User: A tryptophan sits in a loop at the binding site of my target, putative glycine cleavage system H protein 3 from Dictyostelium discoideum. The binder is a 74-residue minibinder.

Target: MISNFLKSNNIKNNSPFRSFCTRYSESHEWIKFNHRNKTCTLGITKYASDQLKSIVNINLPDLNSTITRKQPFGNIESTKTVADLFSDVDGKAVLLNSDVIVDPTIVSHSPEDKGWLIKMESNDFESFNKMMTKSEYGQFLKDINKSNV

Starting binder: DEQREMEELYQAYNRIMVDLIRAYKKGEISDKEFVRRFLALYKEMQENPRLERAADEFELPLSPILLKLAKKLQ

A model of the two together, with the target as the first chain:
């Protein structure tokens, strides 16, 4: 009988949520939500980073600023353009990535890992759950690439 | 409790670090003063095991990039 093995492997079904969820916006931000401490991390996707090319400056909000959905909270300057930053969830900016303030090229090289921009305190799970999953974002990218022949 | 205290401690150091970097980029402090204050702060962060645990929890390791900058400016 393998019941003891199944019991030990069944911890996932009965455990608290143990991993971060990452979701994506149509404006090419990712949000990684930590349900344990109700914080989330925000950055831009690799697609957005590639479209911006040479990032030269990043303007982030002041700590403890209110971050309101659908309103720009900062921007990224590249050699060609300035792109506004949006959050699809409401929150408060509680940490800024001091590395990307000093060296914006981190966002070019590691946009979805070391190139995160802000961490927010947020309980806006409703808005987060409306964001695209990784699979849906992948399809979204395919759709806009077809349009950009 | 201890979790909240660690978060507040890390946020306080993050604020000090961000303010220091912004002041330096604006030209409000010299290279020497930036290096002095950064290295003091970096040492404090390295020597505090509560900050080390908070950095792991928030996925915010101590920055080799800022340390490299400080060494370049010495």
């Amino acid at each position: 009988m393998i019941s003891n093995f199944l019991k030990s492997n069944n911890i996932k079904n009965n455990s608290p949520f143990r991993s971060f969820c990452t979701r994506y916006s149509e404006s090419h931000e990712w949000i990684k939500f930590n349900h344990r401490n109700k914080t989330c991390t925000l950055g831009i996707t690799k697609y957005a980073s590639d479209q911006l090319k040479s990032i030269v400056n990043i303007n982030l909000p002041d700590l403890n600023s209110t971050i309101t959905r659908k309103q720009p909270f900062g921007n990224i300057e590249s050699t060609k353009t300035v792109a506004d930053l949006f959050s699809d969830v409401d929150g408060k900016a509680v940490l800024l990535n001091s590395d990307v303030i000093v060296d914006p090229t981190i966002v070019s090289h590691s946009p979805e890992d070391k190139g995160w921009l802000i961490k927010m305190e947020s309980n806006d799970f409703e808005s987060f759950n409306k964001m695209m999953t990784k699979s849906e974002y992948g399809q979204f990218l395919k759709d806009i690439n077809k349009s950009n022949v | 409790d201890e979790q909240r205290e660690m978060e507040e401690l890390y946020q306080a150091y993050n604020r000090i670090m961000v303010d220091l970097i912004r002041a330096y980029k604006k030209g409000e402090i010299s290279d020497k003063e930036f290096v002095r204050r950064f290295l003091a702060l970096y040492k404090e962060m390295q020597e505090n095991p509560r900050l080390e645990r908070a950095a792991d929890e928030f996925e915010l390791p101590l920055s080799p990039i800022l340390l490299k900058l400080a060494k370049k400016l010495q």

How should I read the comparisons between mutants?

Advisor: Each mutant changes one binder residue in the best design so far and is compared with that design. All structures and outcomes are computed predictions, untested by experiment.

User: What does Leu66 to Gly do, in helix 4?

Advisor: The mutant is superior by the score, so Gly66 is kept. Leucine rests against the target's Val102, whereas glycine makes a backbone hydrogen bond to the target's Asp99. Binder Pro64 and Ile65 also engage that aspartate, and binder Met17 meets target Ser98. Removing the side chain may let the start of the helix settle against the carboxylate.

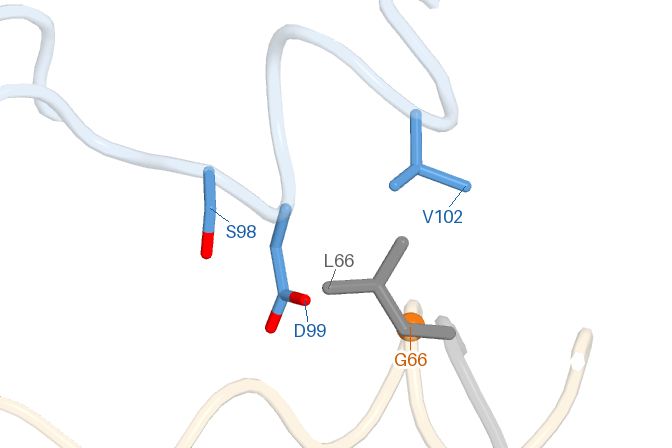
Leu66 to Gly, with the old side chain gray, the new residue orange, and target Ser98, Asp99 and Val102 blue. Each close-up shows one of several predicted models, with close polar atoms joined by dashes; only those that persist from model to model count as bonds in the text.

User: And Glu59 to Gly, in the loop?

Advisor: The score is essentially unchanged, and Glu59 stays. Its salt bridge to target Lys32 gives way to a faint contact with target Trp116, suggesting that this charge pair contributes little.

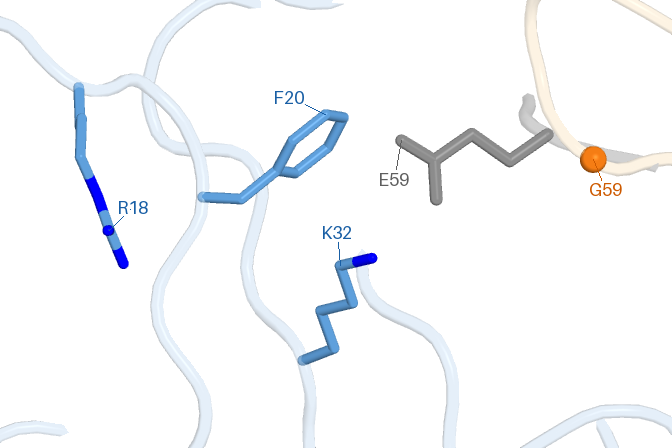
Glu59 to Gly, with target Arg18, Phe20 and Lys32.

User: What about Gln3 to Met, in helix 1?

Advisor: By the score this one is superior, and it carries forward. Glutamine only grazes target Asn37, while methionine packs against it, perhaps because its flexible, nonpolar chain fits more closely. Binder Gln11 also gains a hydrogen bond to the backbone of target Val94.

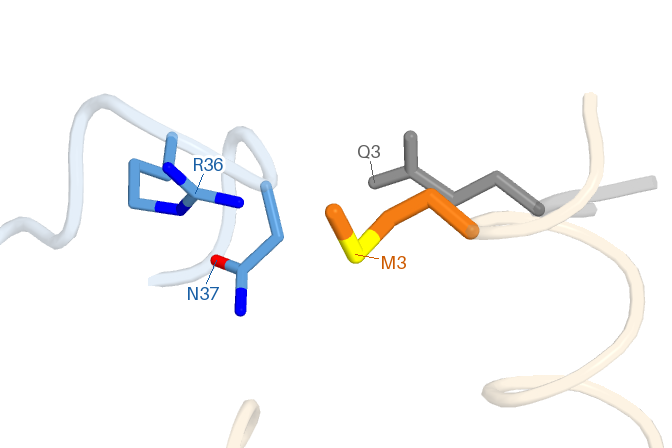
Gln3 to Met, beside target Arg36 and Asn37.

User: How does Leu62 to Gly fare?

Advisor: It comes out about level, so Leu62 remains. This loop leucine has no stable contact with the target, and glycine merely brushes target Asp99, so there seems little to lose.

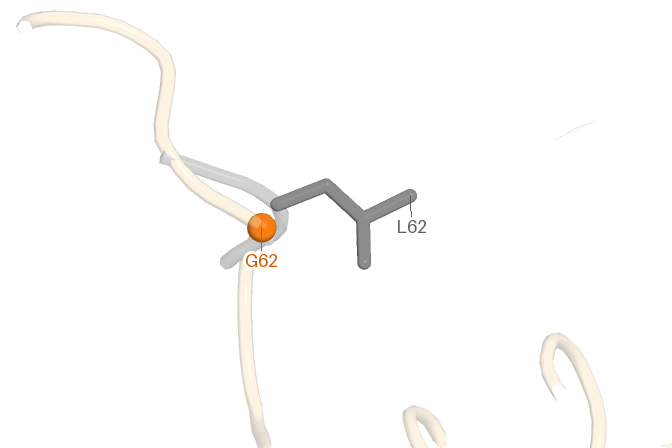
Leu62 to Gly, with no target residue near enough to draw.

User: What happens with Lys25 to Tyr, in helix 1?

Advisor: The mutant is far inferior by the score and is dropped. Lysine lies against target Ile101 and hydrogen-bonds to its backbone. Tyrosine shifts both interactions to target Val102. A rigid ring may suit this spot less than a flexible amine, though the contacts hardly explain so large a loss.

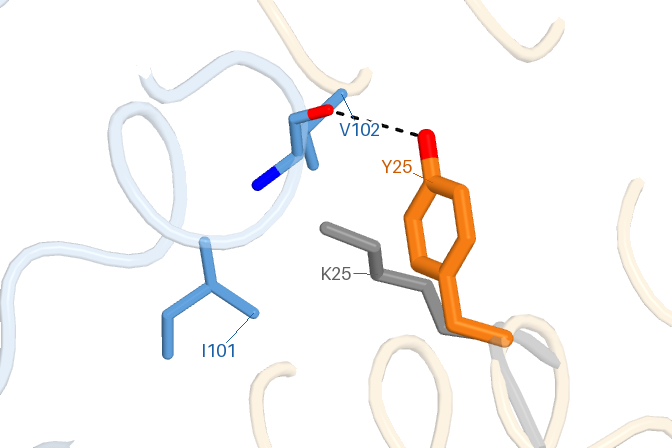
Lys25 to Tyr near target Ile101 and Val102, with the old binder laid onto the new pose.

User: And Asn14 to His, midway along that helix?

Advisor: This is far inferior by the score, so Asn14 stays. Both residues touch target Leu95 and hydrogen-bond to the backbone of target Leu96. Histidine adds packing against target Leu63 and Leu96, but binder Gln11, Met17 and Val18 each lose a contact. The larger ring probably disturbs how the helix sits.

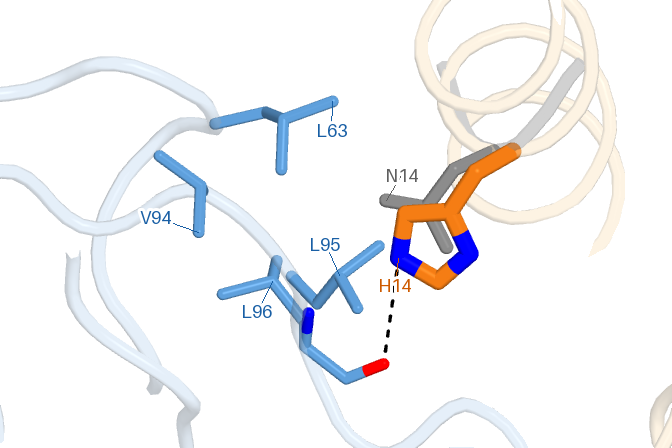
Asn14 to His among target Leu63, Val94, Leu95 and Leu96, with the old binder laid onto the new pose.

User: What does Met17 to Tyr give?

Advisor: A mutant inferior by the score, which is set aside. Methionine reaches from helix 1 to target Ser98, while tyrosine finds no lasting partner. The ring presumably cannot follow the same path.

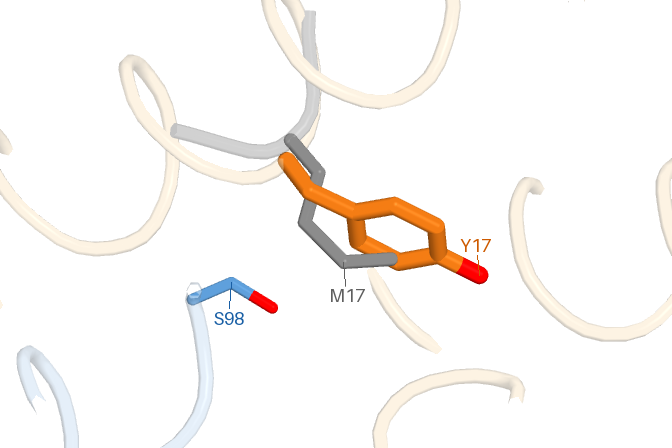
Met17 to Tyr, beside target Ser98.

User: How about Phe58 to Leu, in helix 3?

Advisor: Leucine is inferior by the score, and Phe58 is retained. Phenylalanine leans on target Asn37, and its backbone hydrogen-bonds to target Lys119. Leucine only skims those residues and target Leu95, so the ring's bulk may hold this segment in place.

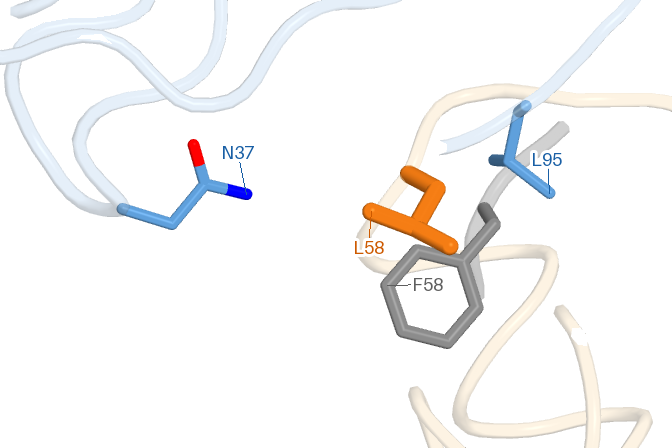
Phe58 to Leu, with target Asn37 and Leu95.

User: And Gln11 to Phe, in helix 1?

Advisor: By the score it is inferior, so Gln11 stays. Phenylalanine preserves the packing against target Val94 and Leu95 but cannot make glutamine's hydrogen bonds to target Asn64 and the Val94 backbone. Losing them is the likely cost. Binder Arg4 also comes near the like-charged target Lys92.

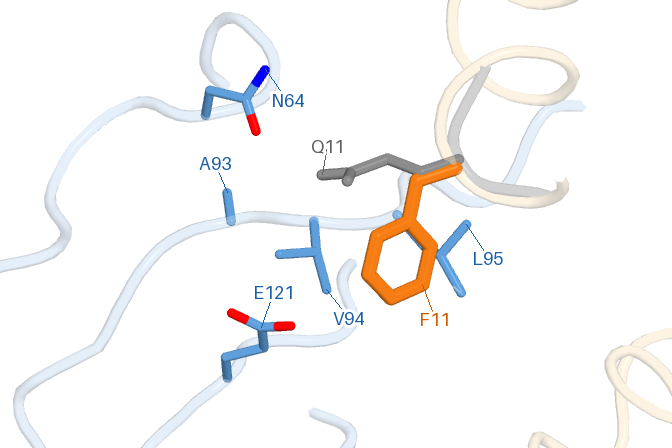
Gln11 to Phe, with target Asn64, Val94 and Leu95.

User: What comes of Val18 to Phe?

Advisor: The result is far inferior by the score, and valine is kept. From helix 1, it nestles against target Leu96, Ser98 and Ile101. Phenylalanine reaches target Leu60 as well, but binder Met17 and Ile21 lose their packing on target Ser98, and binder Arg22 loses its bond to the target's Leu60 backbone. That looks like an overfilled pocket.

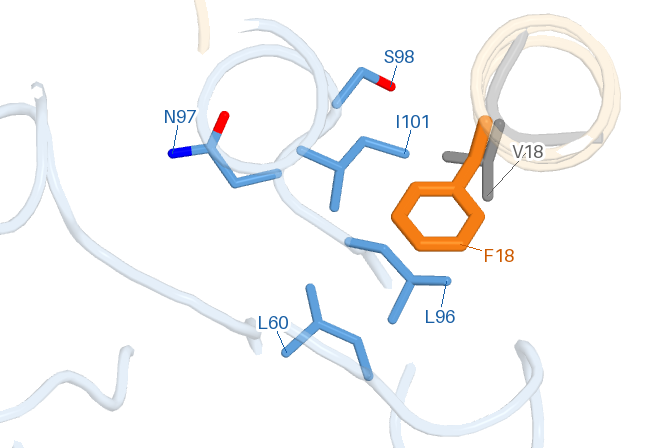
Val18 to Phe, among target Leu60, Leu96, Ser98 and Ile101.

User: What about Ser63 to Asn, just before helix 4?

Advisor: It is inferior by the score and is not adopted. Serine hydrogen-bonds to target Ser98 and Asp99. Asparagine touches both but bonds only to Ser98. Binder Gln11 also loses its bond to target Val94, and binder Met17 its packing, so the cost may lie partly elsewhere.

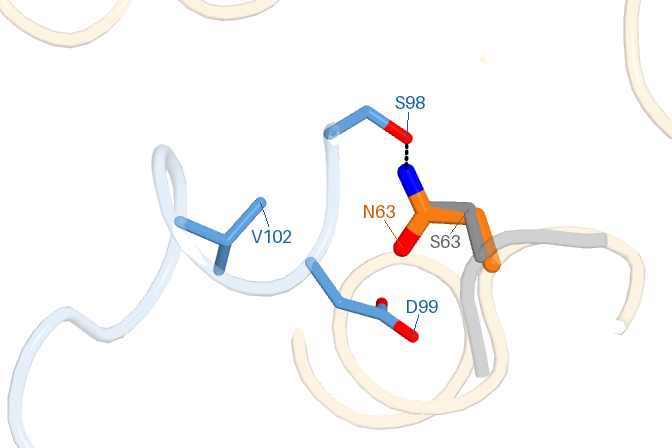
Ser63 to Asn, with target Ser98, Asp99 and Val102.

User: And Arg22 to Gln, in helix 1?

Advisor: Glutamine proves inferior by the score, leaving Arg22 in place. Arginine forms a salt bridge with target Asp62 and hydrogen bonds to the backbone of target Leu60 and Pro61. Glutamine just grazes target Ile101, apparently lacking the reach and charge that this target loop favors.

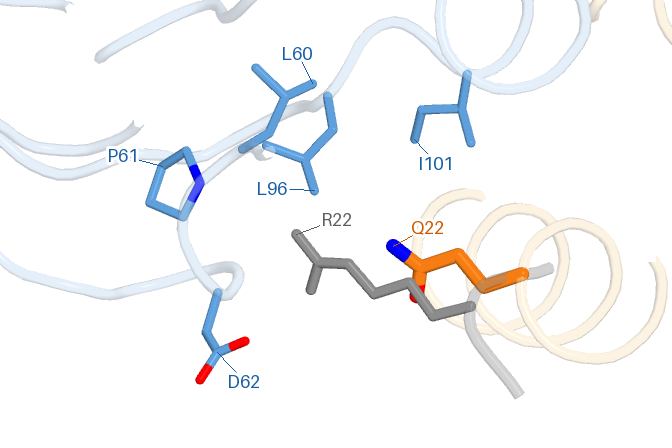
Arg22 to Gln, with target Leu60, Pro61, Asp62 and Ile101.

User: How does Glu7 to Leu compare?

Advisor: It is superior by the score and becomes the best design so far. Glutamate, early in helix 1, scarcely meets target Thr39 and Val94. Leucine packs against target Val94 and Leu95, plausibly a better match for that nonpolar strand. Binder Glu57 also gains hydrogen bonds to target Asn37.

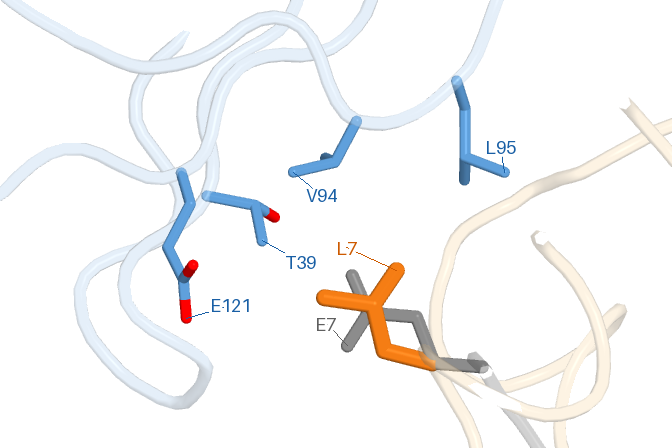
Glu7 to Leu, with target Thr39, Val94, Leu95 and Glu121.

User: What does Ile65 to Ala do, in helix 4?

Advisor: Alanine is superior by the score and is carried forward. It keeps the backbone hydrogen bond to target Asp99 and the packing on target Asp99 and Val102, while giving up target Ile106. A smaller side chain may ease crowding, but the contacts alone do not explain the gain.

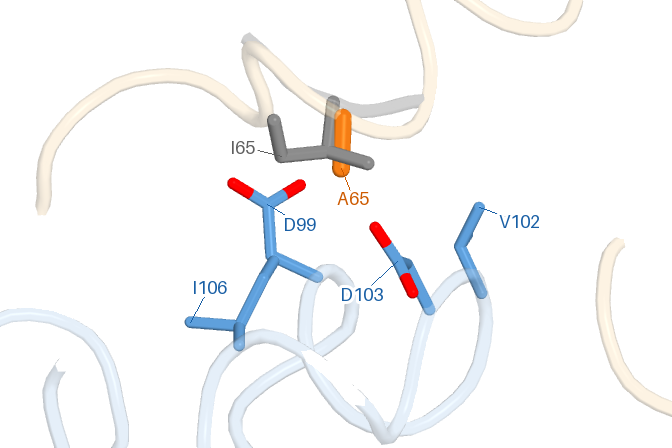
Ile65 to Ala, with target Asp99, Val102 and Ile106.

User: And Tyr10 to Leu, in helix 1?

Advisor: By the score the mutant is superior, so Leu10 is kept. In this background tyrosine makes only glancing contact with target Leu95, whereas leucine sits against it, probably a snugger hydrophobic fit. The backbone of binder Glu59 gains a hydrogen bond to target Lys119, although binder Met17 and Leu60 each lose a contact.

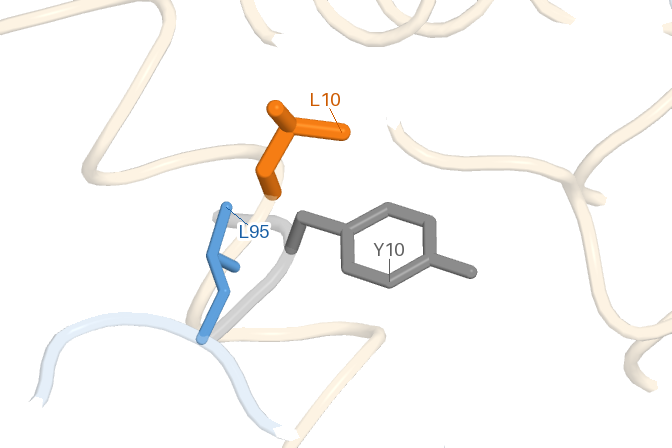
Tyr10 to Leu, beside target Leu95.

User: What does Ser63 to Asn do in this background?

Advisor: Here it scores about the same, and Ser63 stays. Asparagine again trades the hydrogen bond to target Asp99 for packing. Binder Asn14 gains contact with target Leu63, while binder Val18 loses target Ser98. The same local exchange is costly in the earlier design, so its effect seems to depend on the surrounding interface.

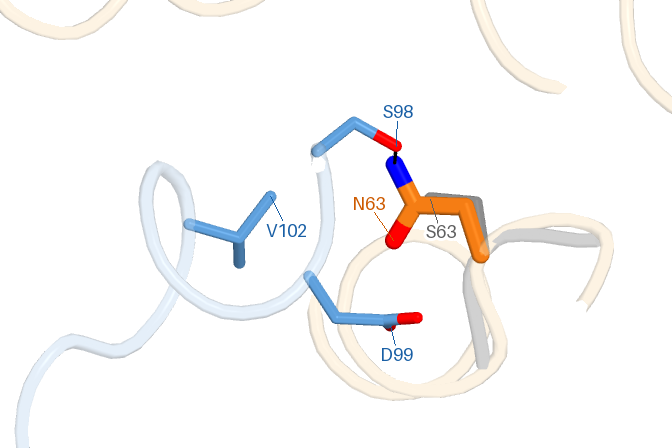
Ser63 to Asn in the later background, with target Ser98, Asp99 and Val102.

User: Which design is best overall?

Advisor: The one combining Gln3 to Met, Glu7 to Leu, Tyr10 to Leu, Ile65 to Ala and Leu66 to Gly. It is far superior to the start by the score, and its interface is predicted with confidence.

Final binder: DEMREMLELLQAYNRIMVDLIRAYKKGEISDKEFVRRFLALYKEMQENPRLERAADEFELPLSPAGLKLAKKLQ

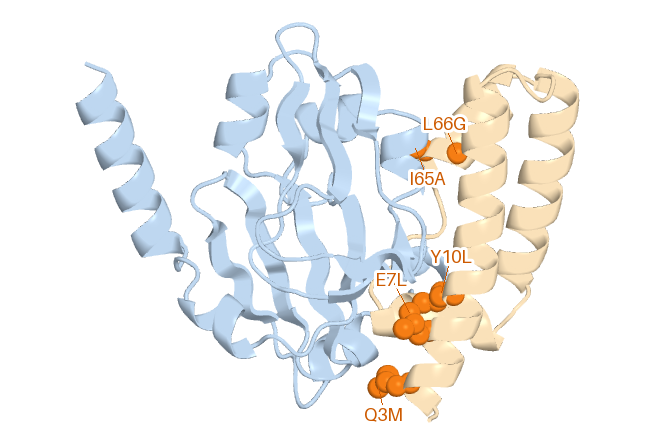
The final complex, with the target pale blue, the binder pale orange, and side chains that differ from the start as orange spheres.

User: So what does this target want from a binder?

Advisor: The predictions favor a helix laying aliphatic side chains along the target's nonpolar surface: leucines at binder positions 7 and 10 against target Leu95, and a compact valine at 18 against target Leu96 and Ile101. They also favor polar residues that reach the target's backbone, namely binder Gln11, Asn14, Arg22 and Lys25, with the arginine also pairing with target Asp62.

Binder Met3 and Phe58 are preferred beside target Asn37, while binder Leu60 covers target Trp116. Around target Asp99 and Val102, small residues do well: alanine at binder position 65, glycine at 66 and, less decisively, serine at 63.

The predictions disfavor rings at binder positions 11 and 17, and especially at 14, 18 and 25, as well as shortening Arg22 to glutamine or Phe58 to leucine. Extra contacts from a bulky residue appear not to pay when its neighbors lose theirs.